The target is a DUF59 domain-containing protein.

Target sequence: MLTCNYPPEALKNKIFEEISNIRDPESGQTLREKKLIDYIHINDENVAVVFGPPNKFSLKSTCVYIGKKIKQIIIKVCPGKKIKVTIRHHKYEDEINNIISKS

Starting nanobody binder, numbered sequentially along the chain: QVQLVESGGGLVQAGGSLRLSCAASGSISDILLMGWYRQAPGKQRELVAAILVGEGIVYADSVKGRFTLSRDNAKNTVYLQMNSLKPEDTAVYYCNVDDLVEYWGQGTQVTVSS

All structures here are computed, and every verdict rests on a predicted interface rather than a measured affinity.

The starting design is the first incumbent, the best so far. Its L52, in CDR2, rests against target P25 and S61, while D99, in CDR3, grazes target Q72. Is a design with L52Y and D99W predicted to bind more tightly?

Prediction: No; binding is weaker. The design has no reliable pose from which to read new contacts. Two large aromatics may be hard to accommodate, but neither can be blamed individually.

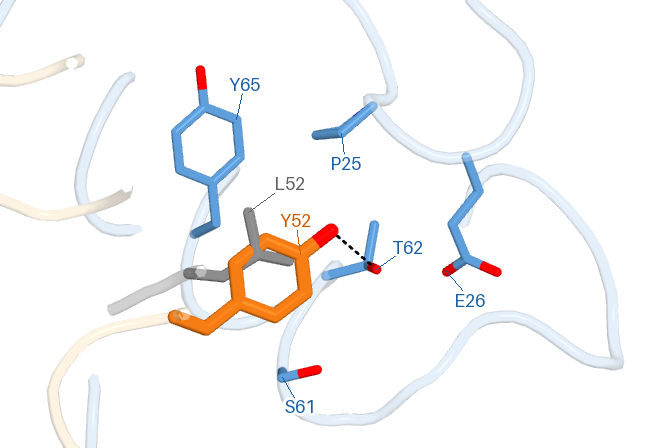
L52Y near target P25, S61 and Y65, with the old side chain gray, the new one orange and target residues blue. Each close-up shows one of several predicted models, with close polar atoms joined by dashes; the text goes by what most predictions agree on, which may be fewer bonds.

In CDR1, binder L32 lies against Y65, K68, K69 and Q72 of a target helix, and L33 also touches Y65. Is L32F with L33F and L52V an improvement over the incumbent?

Prediction: No, it's a step backward. Its placement on the target is uncertain. All three positions stay hydrophobic, which suggests that shape matters as well.

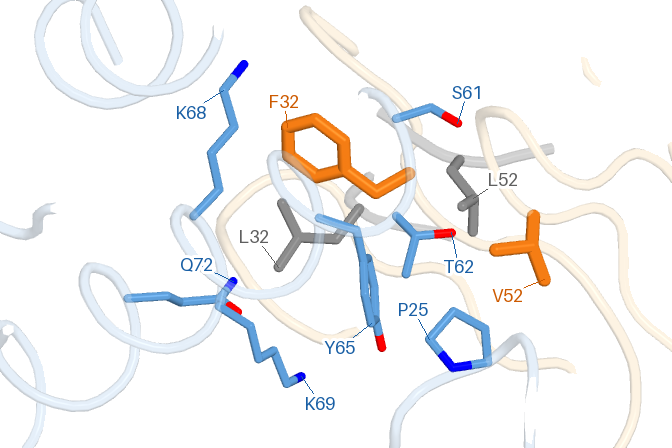
L32F and L52V with target P25, S61, Y65, K68, K69 and Q72.

Binder L32 covers part of that helix, and D99 only brushes it at Q72. Up, down, or flat: binding after L32K and D99Y?

Prediction: Down. No dependable pose emerges. Adding a positive charge and removing a negative one may be unfavorable near target K68 and K69.

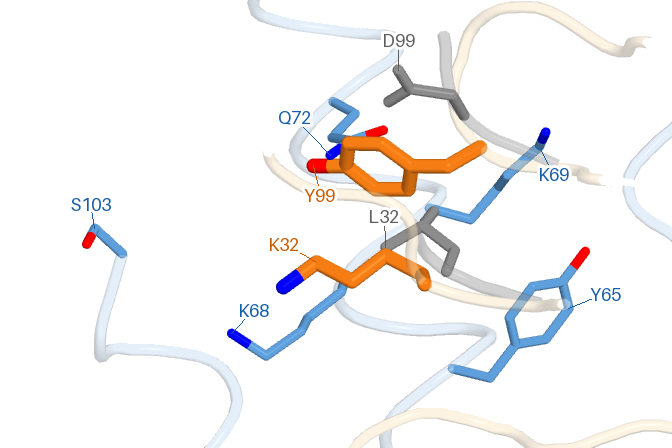
L32K and D99Y laid onto the incumbent's pose, with target Y65, K68, K69 and Q72.

Binder D98, in CDR3, hydrogen-bonds to target Y65 and forms a salt bridge with K69, while L52 meets target P25 and S61. If built, would a design with L52P and D98I beat the incumbent?

Prediction: Probably not; it would fall short. The binder cannot be placed with confidence. Isoleucine can make neither of aspartate's polar interactions, and proline constrains the backbone, so either edit could be responsible.

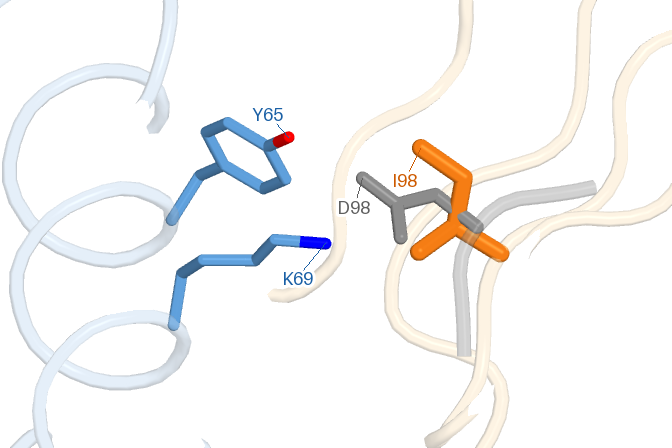
D98I laid onto the incumbent's pose, with target Y65 and K69.

Binder L52 sits between P25, in a target loop, and S61, in the helix. Is L52F alone predicted to tighten binding?

Prediction: No; binding is weaker, and the pose is unresolved. This isolated edit suggests that the site suits leucine's branched shape better than a rigid ring.

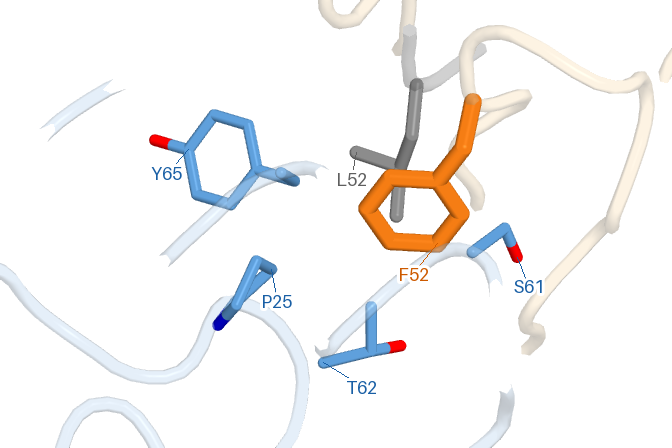
L52F with target P25, S61, T62 and Y65.

Binder L33 and D98 both engage target Y65, with D98 also pairing with K69. V58, in CDR2, skims target P25, E26, L59 and T62. Does combining L33R, V58T and D98N improve on the incumbent?

Prediction: No, it's a step backward. No trustworthy arrangement is found. Neutral asparagine cannot keep the salt bridge, a plausible cost, though the edits cannot be separated.

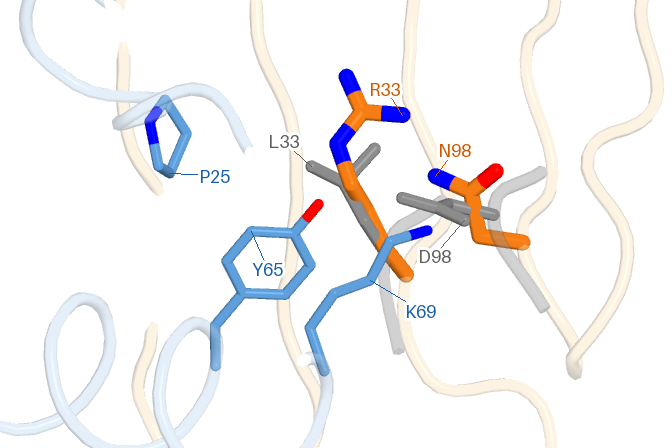
D98N and L33R laid onto the incumbent's pose, with target P25, Y65 and K69.

Binder G56, in CDR2, makes only glancing contact with target S61. Up, down, or flat: binding after G56Q?

Prediction: Down. The model settles on no convincing pose. The loop may need glycine's backbone freedom, or it may lack room for a side chain.

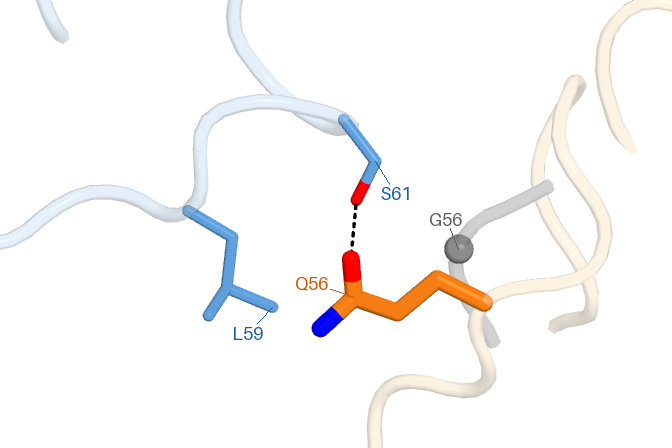
G56Q with target L59 and S61.

Binder L33 leans on target Y65. If built, would the L33K design beat the incumbent?

Prediction: Most likely, yes, and it becomes the incumbent. K33 still touches Y65, and binder V58 now packs against target E26. Lysine's hydrocarbon stem can lie along an aromatic ring while its charged tip stays solvated, which may suit this spot.

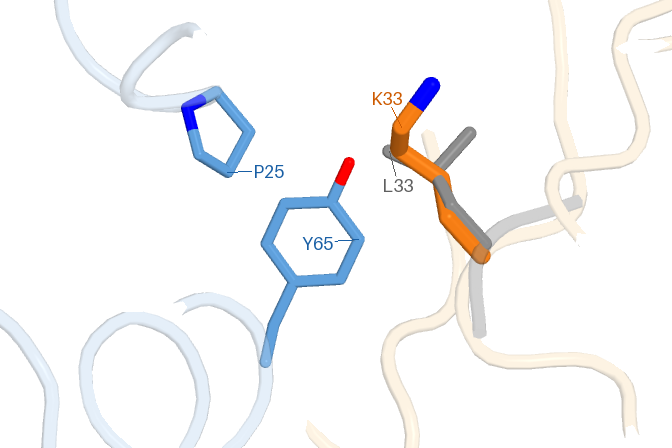
L33K with target P25 and Y65.

Binder G56 still lies at the fringe of target S61. Is G56S predicted to bind more tightly than the new incumbent?

Prediction: No; binding is weaker. S56 gains a hydrogen bond to S61, but binder L52 loses contact with target Y65, as does binder V58 with target E26. As with glutamine, replacing glycine may disturb how CDR2 sits.

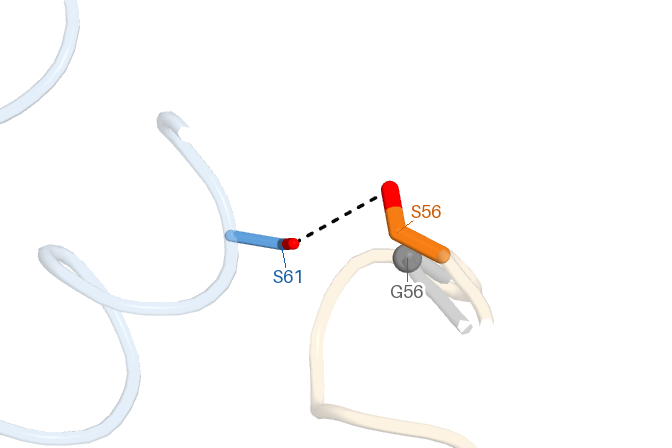
G56S with target S61.

Binder L32 packs along target Y65, K68, K69 and Q72, and G56 grazes target S61. Is L32Q with G56Y an improvement?

Prediction: No, it's a large step backward, with no credible pose. The design gives up both a hydrophobic contact residue and the glycine, and their separate costs are unknown.

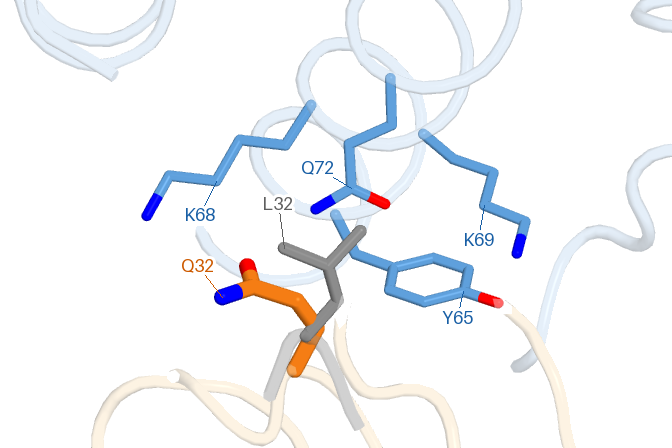
L32Q with target Y65, K68, K69 and Q72.

Binder K33 rests on target Y65. Up, down, or flat: binding after K33M?

Prediction: Down. M33 touches Y65 too, so the contacts do not explain the difference. Lysine's advantage over both methionine and leucine hints that its charged end contributes.

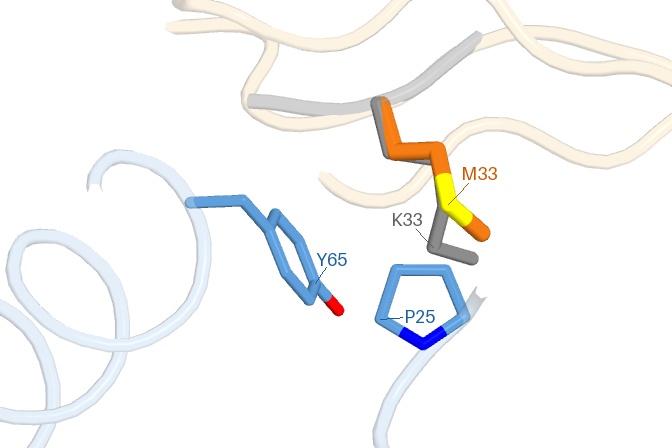
K33M with target P25 and Y65.

Binder L32 lies along the target helix, while D99 lightly touches target K69 and Q72. If built, would a design with L32S and D99E beat the incumbent?

Prediction: Probably not; it would fall far short. Its position on the target is unclear. Since D99E preserves charge, losing leucine's packing surface is the likelier cause, although neither edit is tested alone.

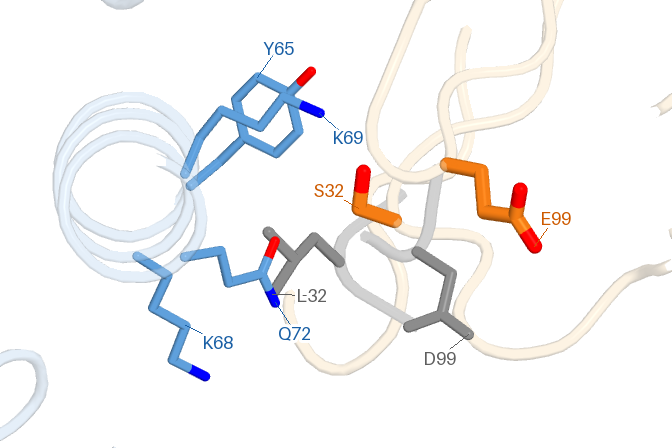
L32S and D99E with target Y65, K68, K69 and Q72.

Binder D98 holds target Y65 by a hydrogen bond and K69 by a salt bridge. Is D98E predicted to bind more tightly?

Prediction: No; binding is weaker. E98 keeps both interactions and also packs against Y65, so the contacts give no clear reason. The extra methylene may worsen the geometry or cost more flexibility on binding.

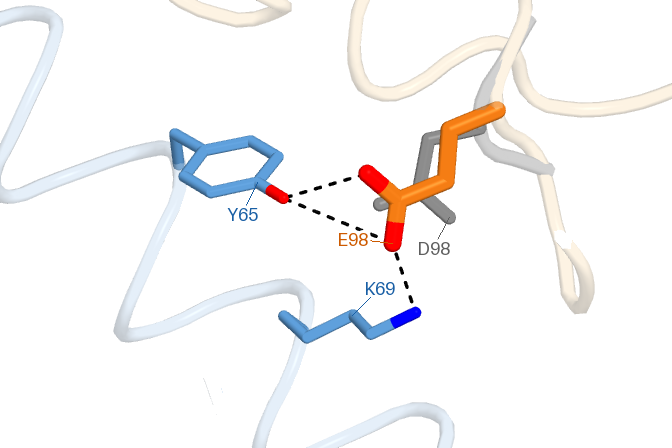
D98E with target Y65 and K69.

In CDR3, binder L100 packs against target Q72. Neither its neighbor V101 nor I28, in CDR1, has a lasting target contact. Do I28L, L100G and V101T together improve on the incumbent?

Prediction: Yes, an improvement, and all three carry forward. The G100 backbone and T101 hydrogen-bond to target K76, while L28 has no steady contact and binder L32 leaves target Q72. Glycine may let the loop present polar groups to the lysine, but the gain belongs to the set.

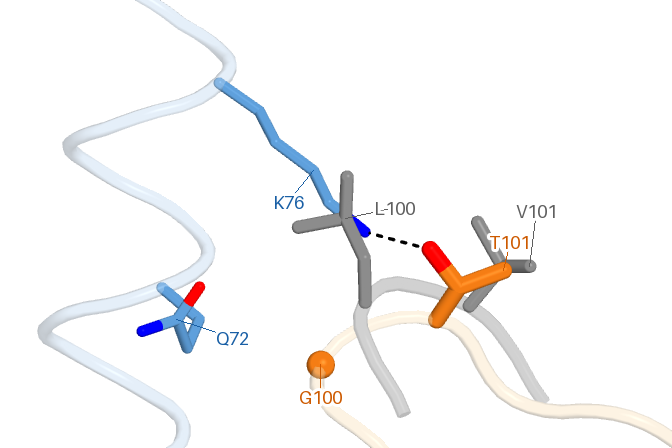
L100G and V101T with target Q72 and K76.

Binder G100 now bonds through its backbone to target K76, whereas S29, in CDR1, has no stable contact. Up, down, or flat: binding after S29F and G100S?

Prediction: Sharply down. No reliable complex is modelled. Serine could restrict the CDR3 backbone, or phenylalanine could disturb CDR1.

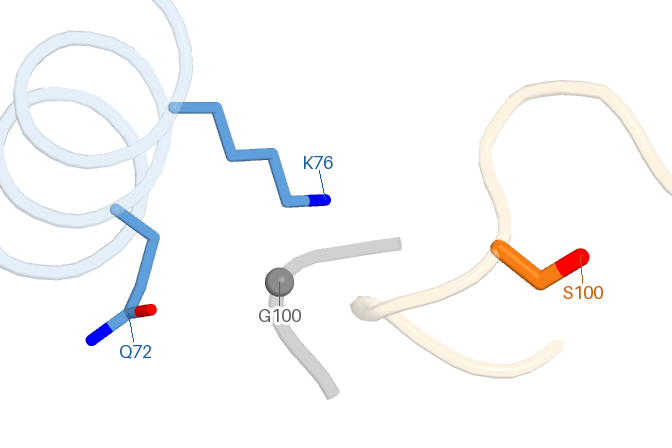
G100S laid onto the incumbent's pose, with target Q72 and K76.

Binder V58 contacts target E26, and E102, in CDR3, only just reaches target K69. If built, would a design with V58I and E102D beat the incumbent?

Prediction: Most likely, yes, and it takes over as incumbent. I58 packs against target P25 and D102 forms a salt bridge with K69, although binder G100 loses its hydrogen bond to target K76. A larger hydrophobe against proline and a better-placed carboxylate could each help.

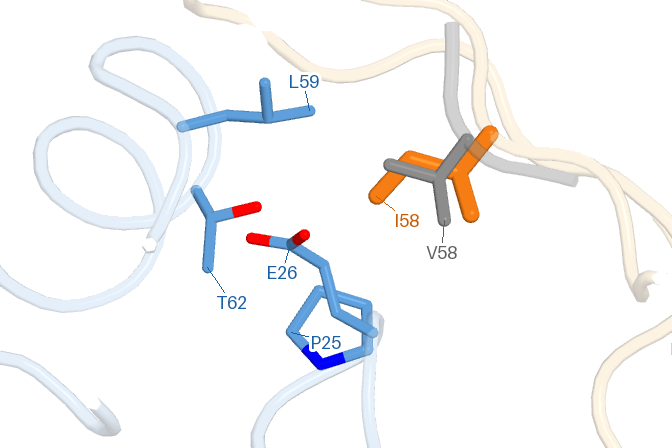
V58I with target P25, E26, L59 and T62.

Binder K33 touches target Y65, D99 now forms a salt bridge with target K76, and G100 skims target K69, Q72, I73 and K76. Are K33L, D99L and G100L together predicted to tighten binding?

Prediction: No; binding is much weaker. L33 keeps the Y65 contact, L99 makes a backbone hydrogen bond to K69, and L100 packs against Q72 and K76. Binder L32 regains target Q72 and binder E55 meets target S61 and V64, but binder L52 leaves target P25 and binder V53 leaves target Y65 and K68. The new packing apparently cannot offset the lost salt bridge and altered CDR2 contacts.

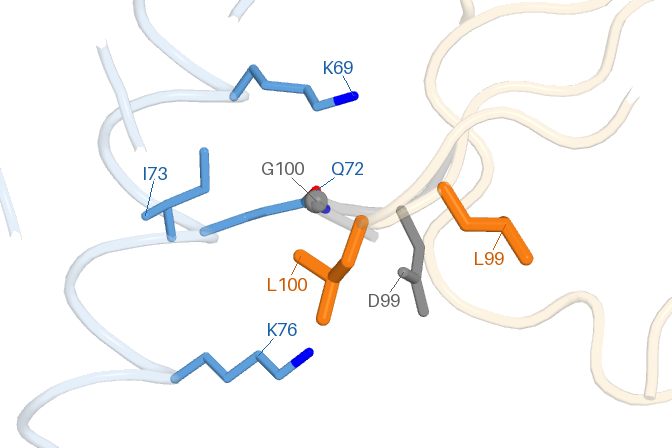
G100L and D99L with target K69, Q72, I73 and K76.

Binder G100 lies lightly against the helix from target K69 to K76. Is G100E an improvement over the incumbent?

Prediction: No, it's a step backward. Binder E100 and D30 make backbone hydrogen bonds to target Q72, which binder L32 also touches again. However, binder T101 loses its hydrogen bond to target K76, and binder D102 its salt bridge with target K69. A side chain here probably shifts CDR3 away from those partners.

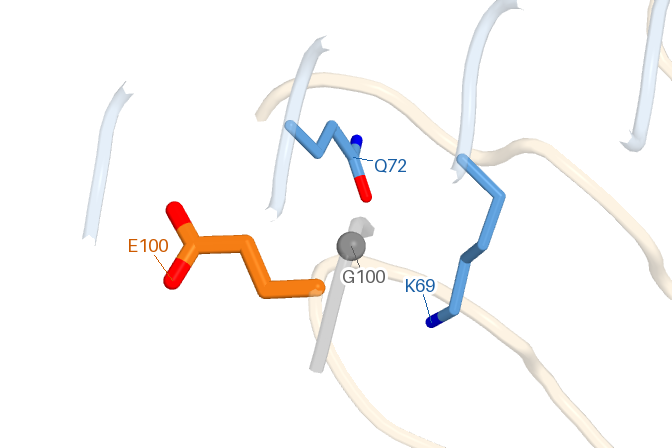
G100E with target K69 and Q72.

The best design overall carries I28L, L33K, V58I, L100G, V101T and E102D. It has a confidently modelled interface and is predicted to bind far better than the start.

Final sequence: QVQLVESGGGLVQAGGSLRLSCAASGSLSDILKMGWYRQAPGKQRELVAAILVGEGIIYADSVKGRFTLSRDNAKNTVYLQMNSLKPEDTAVYYCNVDDGTDYWGQGTQVTVSS

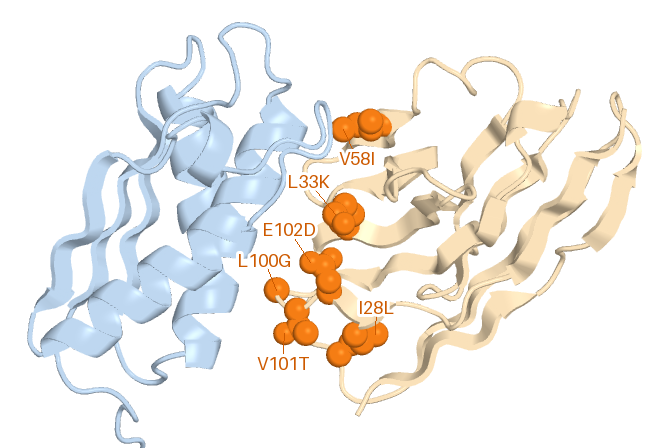
The whole final complex, with the target pale blue, the binder pale orange and side chains that differ from the start as orange spheres.

The predictions favor a binder that pairs aliphatic packing with short polar side chains facing the target's lysines. Binder L32 covers target Y65, K68 and K69, with K33 against Y65 and V53 against V64, Y65 and K68. Framework L47 joins L52 and I58 around target P25, and L52 also meets target S61. Of these binder positions, single edits support lysine over leucine or methionine at 33, and leucine over phenylalanine at 52.

In CDR3, the favored arrangement has D98 bonding to target Y65 and K69, D102 pairing with K69, and D99 and T101 engaging target K76. Aspartate is preferred to glutamate at 98, while the evidence for 99, 101 and 102 comes from combined edits.

The predictions argue against adding side chains at binder G56 or G100, and against aromatics at 52. They also discourage replacing L32 or removing the charges at 98 and 99, though those edits always came with others. A new hydrogen bond or packing contact appears to be a poor trade when it displaces the interactions around it.